# A minibinder against a Bdellovibrio Mut7-C RNAse domain-containing protein

The target, a Mut7-C RNAse domain-containing protein from Bdellovibrio: MNEKHTFLVDENLLGLVRWLRMMGFDAASFKALSDDELLKIAYHQKRILLTKDRLFFARMPENLGYLVQSEEPEDQLVEVLKHYRIMPDENALSRCFKCNTPIEEIDRDKVKDKVDAKTFSIYQSFFWCPHCQKVYWEGSHFSKMQNKVEEVRKACKFDE

The starting 63-residue binder: NGPIAKLKFEYGNYDVTIKVYEMADNPNMVLVLIEMVHKKTGKIKLAVFIMTKEEAKKFLESL

Co-folded model of the target and the binder:
């Protein structure tokens, strides 16, 4: 099992946070943390600290974080992954985009009243975020997201 | 702006500060930051947890 990279992301980079979660990474962002608190948390939890604030980055300990240059979240994602030489996790789409909680398989019995009857009749496997109580299944929306993950993998390929 | 909750108390030989911060994109999730400072030595211990607001409320009420 590969060791997973985890991130602590400045609150002004929420688009990047959601992309990182989609790729399977633990990415956290919190309101109103001071610069000192961000440094403490990133160091304690061994999270890569991502920011666009040049002055904050200048005072960071070496190798604790990265100064994001790109403006668009999708470009920011590829920039960060290339810089750290990491690929989207093999278990991409395994995290709740909203709350960062790992998604769990849920017994079909328990979802009958949580999805419409047509969806329930078509799909045999269901997943959910235990904190958000939102149910997921491998439908067309899932397929579109898988295609996006693969696009990112191609964009992040390294030269040999 | 600042933490949504802050508690300070003594526990044994430690002065304890607990601060709670909201997740930026999900107000139902919080970070609980616990700093313990040894009264005599000044040694600092830090604990960091990410949990739901309801879990944090239960945690704080148990103190």
């Amino acid at each position: 099992m590969n060791e997973k990279h985890t991130f602590l992301v400045d609150e002004n980079l929420l688009g990047l946070v959601r992309w990182l979660r989609m790729m399977g990474f633990d990415a956290a962002s919190f309101k109103a943390l001071s610069d000192d608190e961000l440094l403490k948390i990133a160091y304690h939890q061994k999270r890569i600290l991502l920011t666009k604030d040049r002055l904050f980055f200048a005072r960071m300990p070496e190798n604790l974080g990265y100064l994001v240059q790109s403006e668009e979240p999708e470009d920011q994602l590829v920039e960060v992954l290339k810089h750290y030489r990491i690929m989207p996790d093999e278990n991409a789409l395994s995290r709740c985009f909203k709350c960062n909680t790992p998604i769990e398989e849920i017994d079909r019995d328990k979802v009958k009243d949580k999805v419409d009857a047509k969806t329930f009749s078509i799909y045999q496997s269901f997943f959910w975020c235990p904190h958000c109580q939102k149910v997921y299944w491998e439908g067309s929306h899932f397929s579109k997201m898988q295609n996006k993950v693969e696009e990112v993998r191609k964009a992040c390929k390294f030269d040999e | 702006n600042g933490p949504i909750a802050k508690l300070k108390f003594e526990y044994g030989n430690y002065d304890v500060t607990i601060k709670v911060y909201e997740m930026a994109d999900n107000p139902n999730m919080v970070l609980v930051l616990i700093e313990m400072v040894h009264k005599k030595t000044g040694k600092i211990k830090l604990a960091v947890f990410i949990m739901t607001k309801e879990e944090a409320k239960k945690f704080l009420e148990s103190l």

The site centred on the target's S29–L33 loop and the helix carrying E37, K40, I41, H44 and Q45. Target L14, R18, R21, K98, C99 and H131 lay around it. The binder engaged it with strands 2, 3 and 4 and the loop after strand 2. All structures and outcomes here were computed, and none rests on a binding measurement.

## The sheet against the target's loop and helix

The first variant carried L31V, on binder strand 3, where leucine had packed against target F30 and I41. It was a poorer predicted binder than the start. Valine kept F30 but lost I41, probably because it was one carbon too short to bridge them.

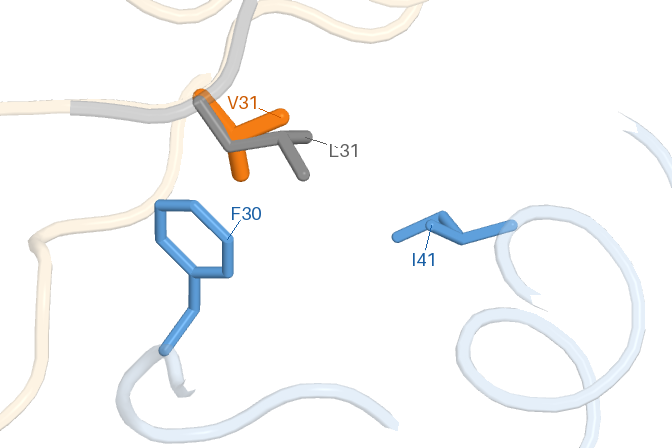
L31V beside target F30 and I41, with the old side chain gray, the new one orange and target residues blue, as in all the close-ups. Only one of the repeated predictions is pictured each time, with dashes for its possible hydrogen bonds; the text follows the consensus of the predictions, so the two can differ.

Y21Q and A47M came together. Binder Y21, on strand 2, had lain against target A32, L33 and E37 and hydrogen-bonded to E37, while binder A47 only grazed target H44. The predicted loss was large. Glutamine touched target L33 and hydrogen-bonded to the A32 backbone, but neither it nor binder L33 packed on E37 any longer, and methionine found no steady partner. Losing the ring's broad surface was a plausible cause, though the mutations were not separated.

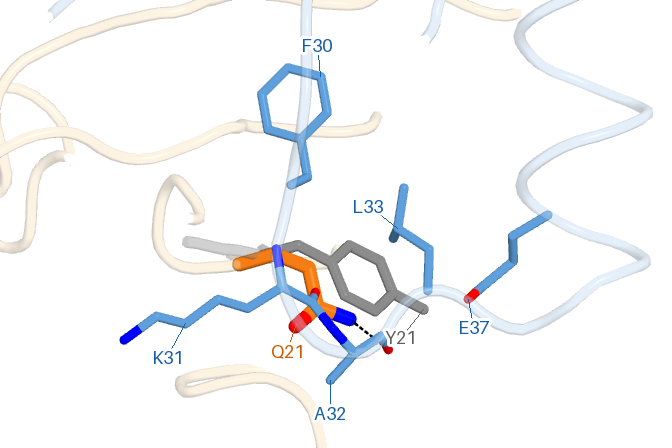
Y21Q with target F30, K31, A32, L33 and E37.

I18V shortened a strand 2 residue that had no stable contact with the target. Predicted binding was essentially unchanged, so the start remained the running best. Valine made no contact either, and presumably suited the strand equally well.

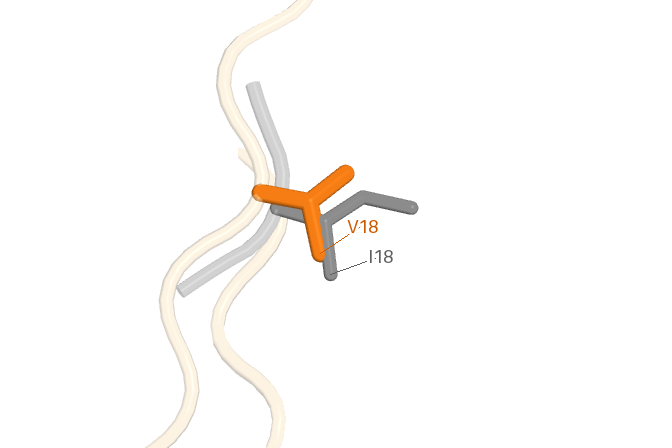
I18V, with no target residue near enough to draw.

The next variant paired L33Q with V48T. Binder L33 had packed on target E37, and V48, on strand 4, on target I41, H44 and Q45. This was a much poorer predicted binder. Glutamine only brushed E37 and I41, and threonine only Q45. Since threonine is about the size of valine, the helix face seemed to need nonpolar character as well as bulk.

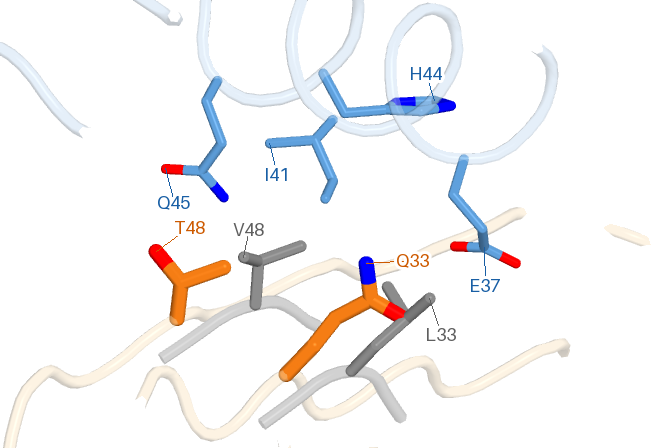
V48T and L33Q with target E37, I41, H44 and Q45.

M23G, L31P and I50K changed three binder residues that all touched target F30, with M23 also reaching C99 and L31 reaching I41. A large predicted loss followed, and the binder could not be placed with confidence. Any of them might have been responsible: glycine removed a side chain, proline disrupts strand hydrogen bonding, and lysine brought charge to a hydrophobic patch.

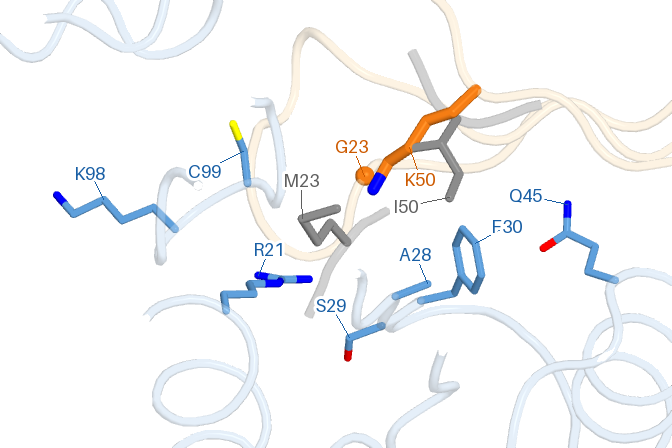
M23G and I50K amid target residues including S29, F30, Q45 and C99.

## Strand 2 and the target's K31–E37 stretch

Y21K, on its own, replaced the binder ring that covered target A32, L33 and E37. It made a far poorer predicted binder, with no reliable pose. Lysine might in principle have paired with E37, but a flexible charged chain was apparently no substitute for the ring's packing.

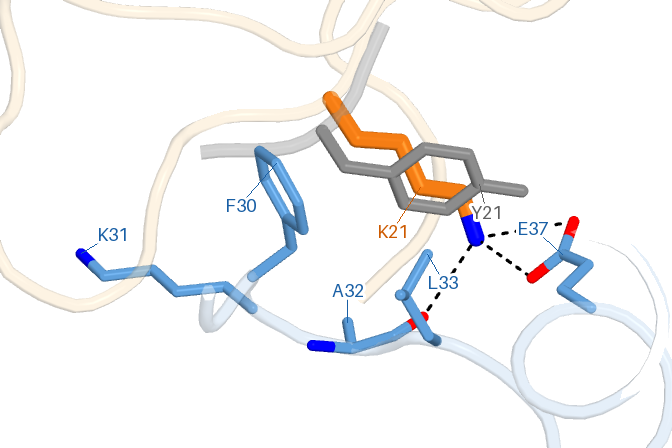
Y21K with target F30, K31, A32, L33 and E37.

E22D, T52I and E55T followed. Binder E22 had held target K31 by both a backbone hydrogen bond and a salt bridge, T52 had touched target H131, and E55, on the binder's helix, had no steady contact. The result was a predicted loss. Aspartate kept the backbone bond and touched K31 but lost the salt bridge, while isoleucine still met H131 and threonine stayed out of contact. The shorter acid's limited reach was the most visible explanation, although it was not tested alone.

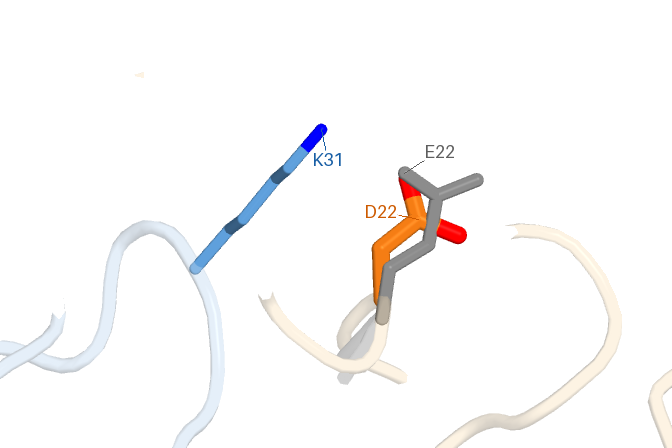
E22D beside target K31.

Y21F removed just the hydroxyl through which the binder's tyrosine had hydrogen-bonded to target E37. It gave a predicted gain and became the running best. Phenylalanine kept the packing on target A32, L33 and E37, so the hydrogen bond was dispensable. Perhaps it had never repaid the cost of taking the hydroxyl out of water.

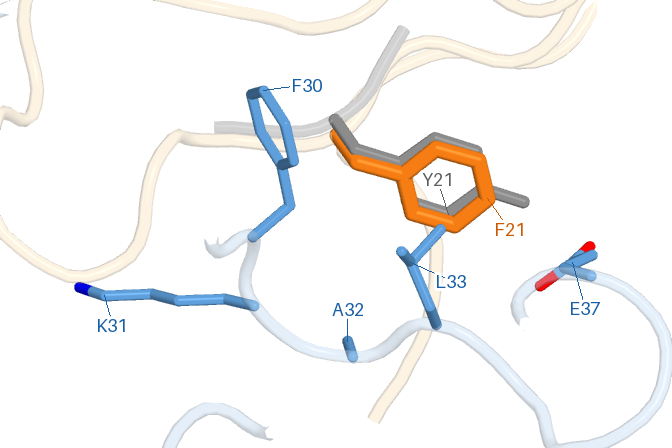
Y21F with target F30, K31, A32, L33 and E37.

F21Y restored the hydroxyl to that same ring, together with A56L at a binder helix position that made no steady target contact. The variant was a poorer predicted binder than the running best. The bond to target E37 returned, and leucine remained off the interface. This agreed with a preference for phenylalanine, though A56L could have contributed.

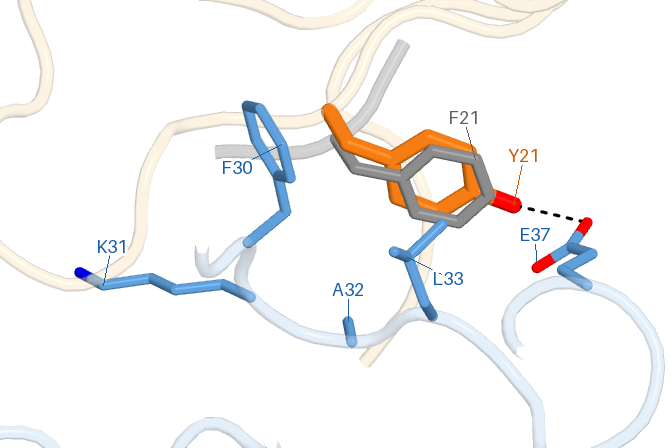
F21Y with target F30, K31, A32, L33 and E37.

Next came F21W, A24V and L33I. Binder F21 had covered target A32, L33 and E37, and binder L33 by now only skimmed E37 and I41. Binder A24 had packed on target L14, S29 and F30, with a backbone bond to S29. The combination brought a large predicted loss. Valine added target E11 and K31, and isoleucine packed on I41, but tryptophan lost A32. Elsewhere, binder D25 lost its salt bridge to target R21, and binder V48 its packing on I41. The extra bulk may have shifted the binder, trading established contacts for less useful ones.

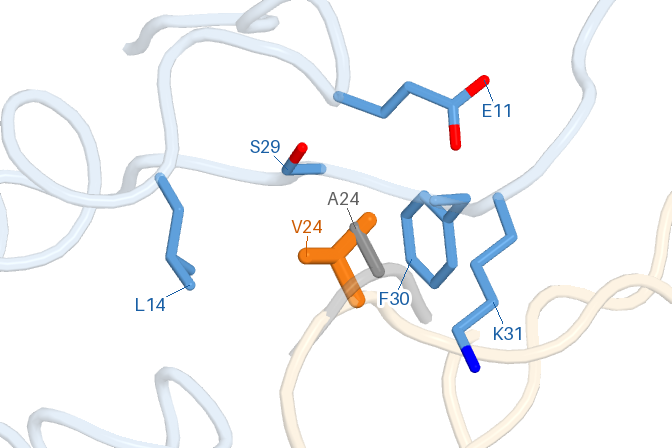
A24V with target E11, L14, S29, F30 and K31.

F21D, L33F and T52A altered the binder's ring at target A32, L33 and E37, its lightly engaged strand 3 leucine, and its threonine at target H131. Predicted binding fell sharply, and no dependable pose emerged. Aspartate both removed the ring and put an acid near target E37, making it a likely culprit, though not a proven one.

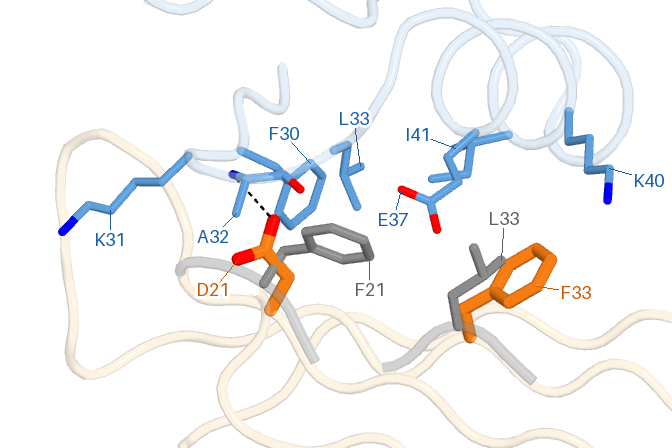
F21D and L33F amid target residues including A32, L33, E37 and I41.

## The N-terminus and the loop beside target F30

N1Q lengthened the binder's first residue, which had only a glancing contact with target A32. There was no appreciable predicted change. Glutamine touched A32 just as lightly, as might be expected at a mobile chain end.

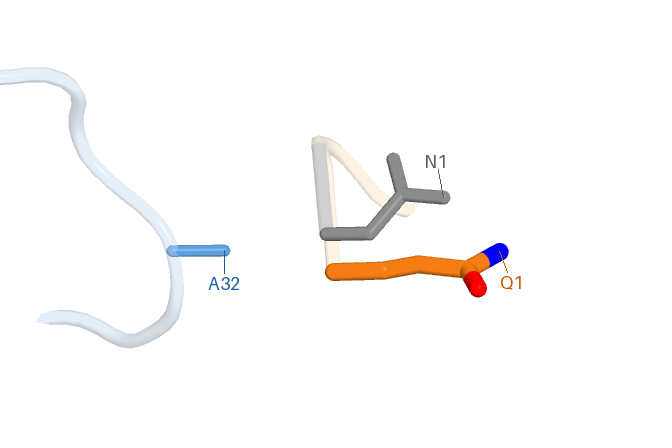
N1Q near target A32.

F9L, M23Q and I44E were combined. Binder M23 had packed on target F30 and C99, whereas binder F9 and I44 had no lasting target contacts. The variant was about level in predicted binding and was not kept. Leucine stayed out of contact, glutamine held F30 but lost C99, and glutamate formed a salt bridge with target K40. Either these changes mattered little or they offset each other.

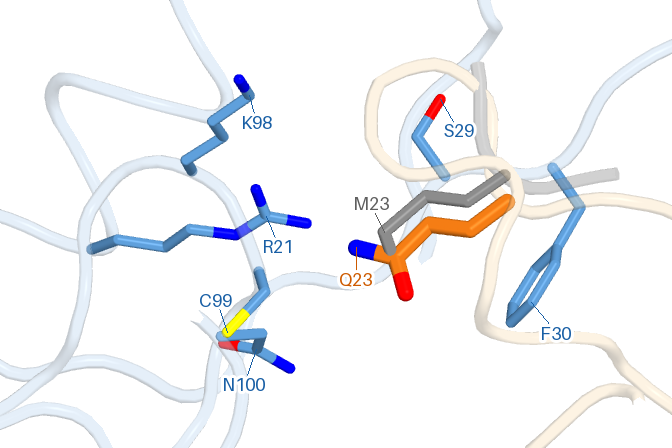
M23Q amid target residues including F30, K98 and C99.

M23Q appeared again with D15N and F21Y. Binder D15 had been out of contact, F21 had packed on target A32, L33 and E37, and M23 on F30 and C99. This set produced a predicted loss. Asparagine touched nothing steadily, tyrosine bonded to E37, and glutamine kept F30 while hydrogen-bonding to the backbone of target K98. Given the earlier comparisons, tyrosine was the likeliest cause.

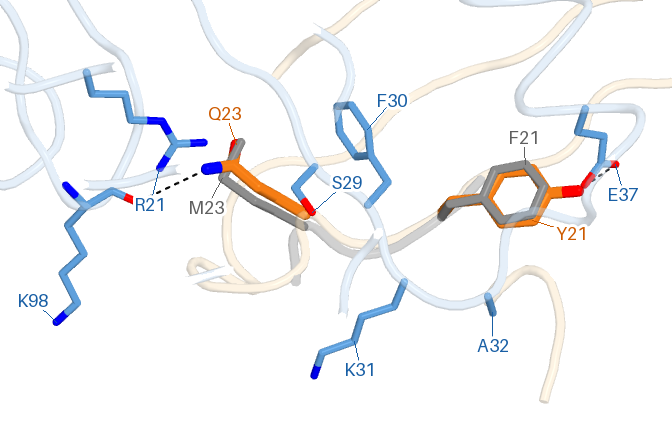
F21Y and M23Q amid target residues including F30, A32, E37 and K98.

## The sheet and its rim

E22L and L31R replaced the binder's acidic partner for target K31 and the leucine spanning target F30 and I41. The predicted loss was severe, leaving no trustworthy pose. Leucine could not form the salt bridge, and arginine would have pushed a charge between hydrophobic residues, so either may have hurt.

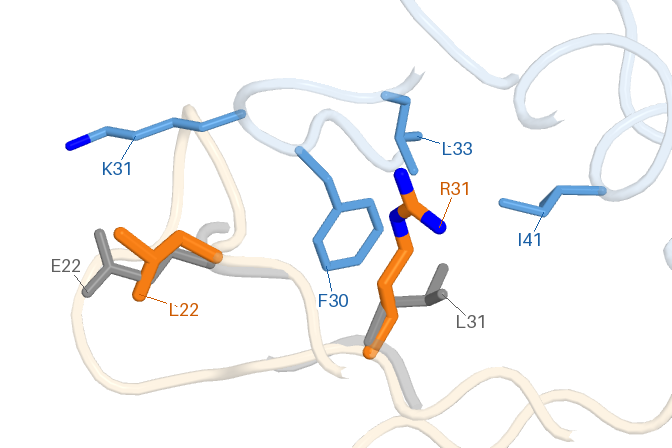
L31R and E22L, laid onto the earlier design's pose, with target F30, K31, L33 and I41.

M29I and V48I changed the binder residue on target H131 and the one on target I41, H44 and Q45. The pair made a better predicted binder and was carried forward. Both isoleucines kept those partners, and binder D25 added packing on target R18. Isoleucine suits strands, and its extra carbon at position 48 may have filled the helix face more snugly, but neither mutation was isolated.

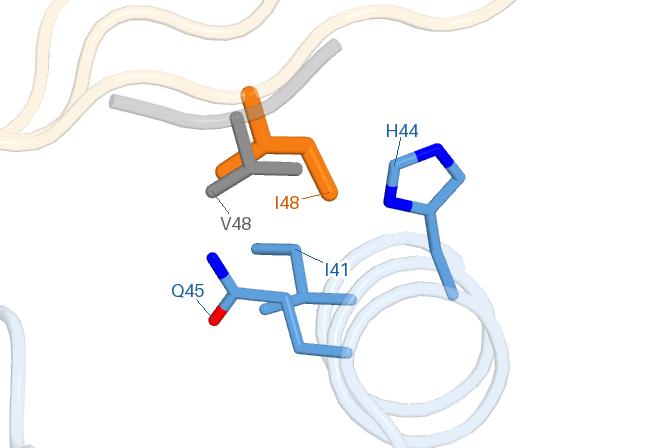
V48I with target I41, H44 and Q45.

N1Q, M23Q and K43E were then made on that design. Binder N1 had grazed target A32, M23 had packed on F30 and C99, and K43 had no steady contact. A predicted gain resulted, and the variant became the running best. Q1 still only grazed A32, E43 made no stable contact, and Q23 kept F30 while exchanging C99 for a hydrogen bond to the target's K98 backbone. That bond may have helped, as might a more negative binder near a site with several basic residues. However, M23Q had earlier appeared without a net gain, so the credit remained uncertain.

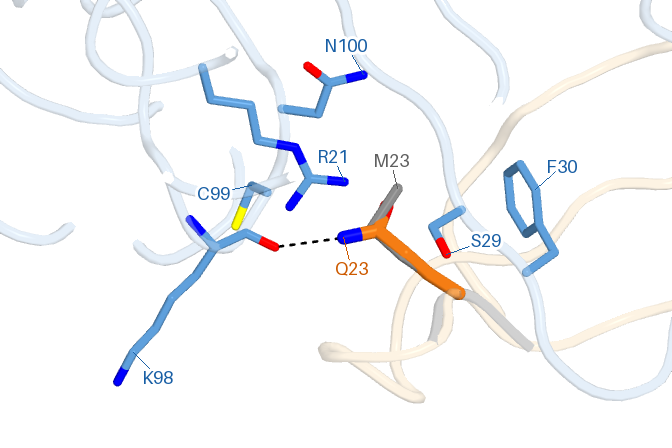
M23Q amid target residues including S29, F30, K98 and C99.

## The whole interface

That last variant was the best overall, a far better predicted binder than the start, with a confidently modelled interface. It carried N1Q, Y21F, M23Q, M29I, K43E and V48I.

Its sequence: QGPIAKLKFEYGNYDVTIKVFEQADNPNIVLVLIEMVHKKTGEIKLAIFIMTKEEAKKFLESL

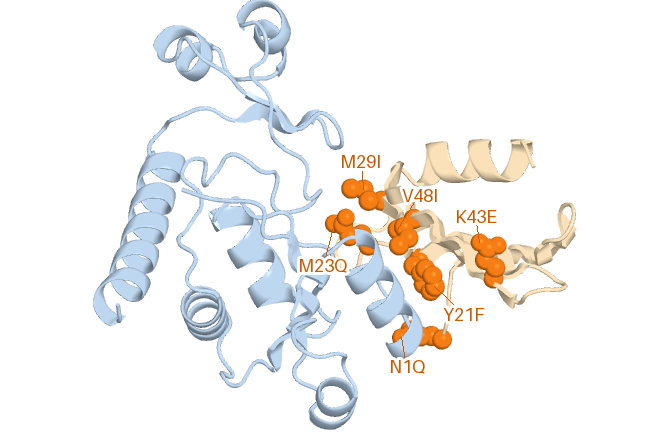
The final complex, with the target pale blue, the binder pale orange and side chains that differ from the start as orange spheres.

The predictions favored a nonpolar sheet face on this target. At binder position 21, phenylalanine did best against target A32, L33 and E37. Position 31 needed leucine's reach to span target F30 and I41, and binder I50 also covered F30. The best design placed isoleucine at 48 against target I41, H44 and Q45, and at 29 against H131, with binder L33 and L46 completing the cover of the helix.

Around this core, the favored designs kept backbone bonds from binder E22 and A24 to target K31 and S29. They also kept complementary charges: binder E22 with target K31, D25 with R18 and R21, E35 with K40, and K19 with E37. Position 23 accepted methionine or glutamine beside target F30.

The predictions argued most directly against lysine or tyrosine at binder position 21 and valine at 31. Combined mutations also warned against polar or charged residues in the core, proline in strand 3, a shorter acid at 22, and added bulk at 21 and 24. An extra hydrogen bond or salt bridge did not by itself ensure a predicted gain.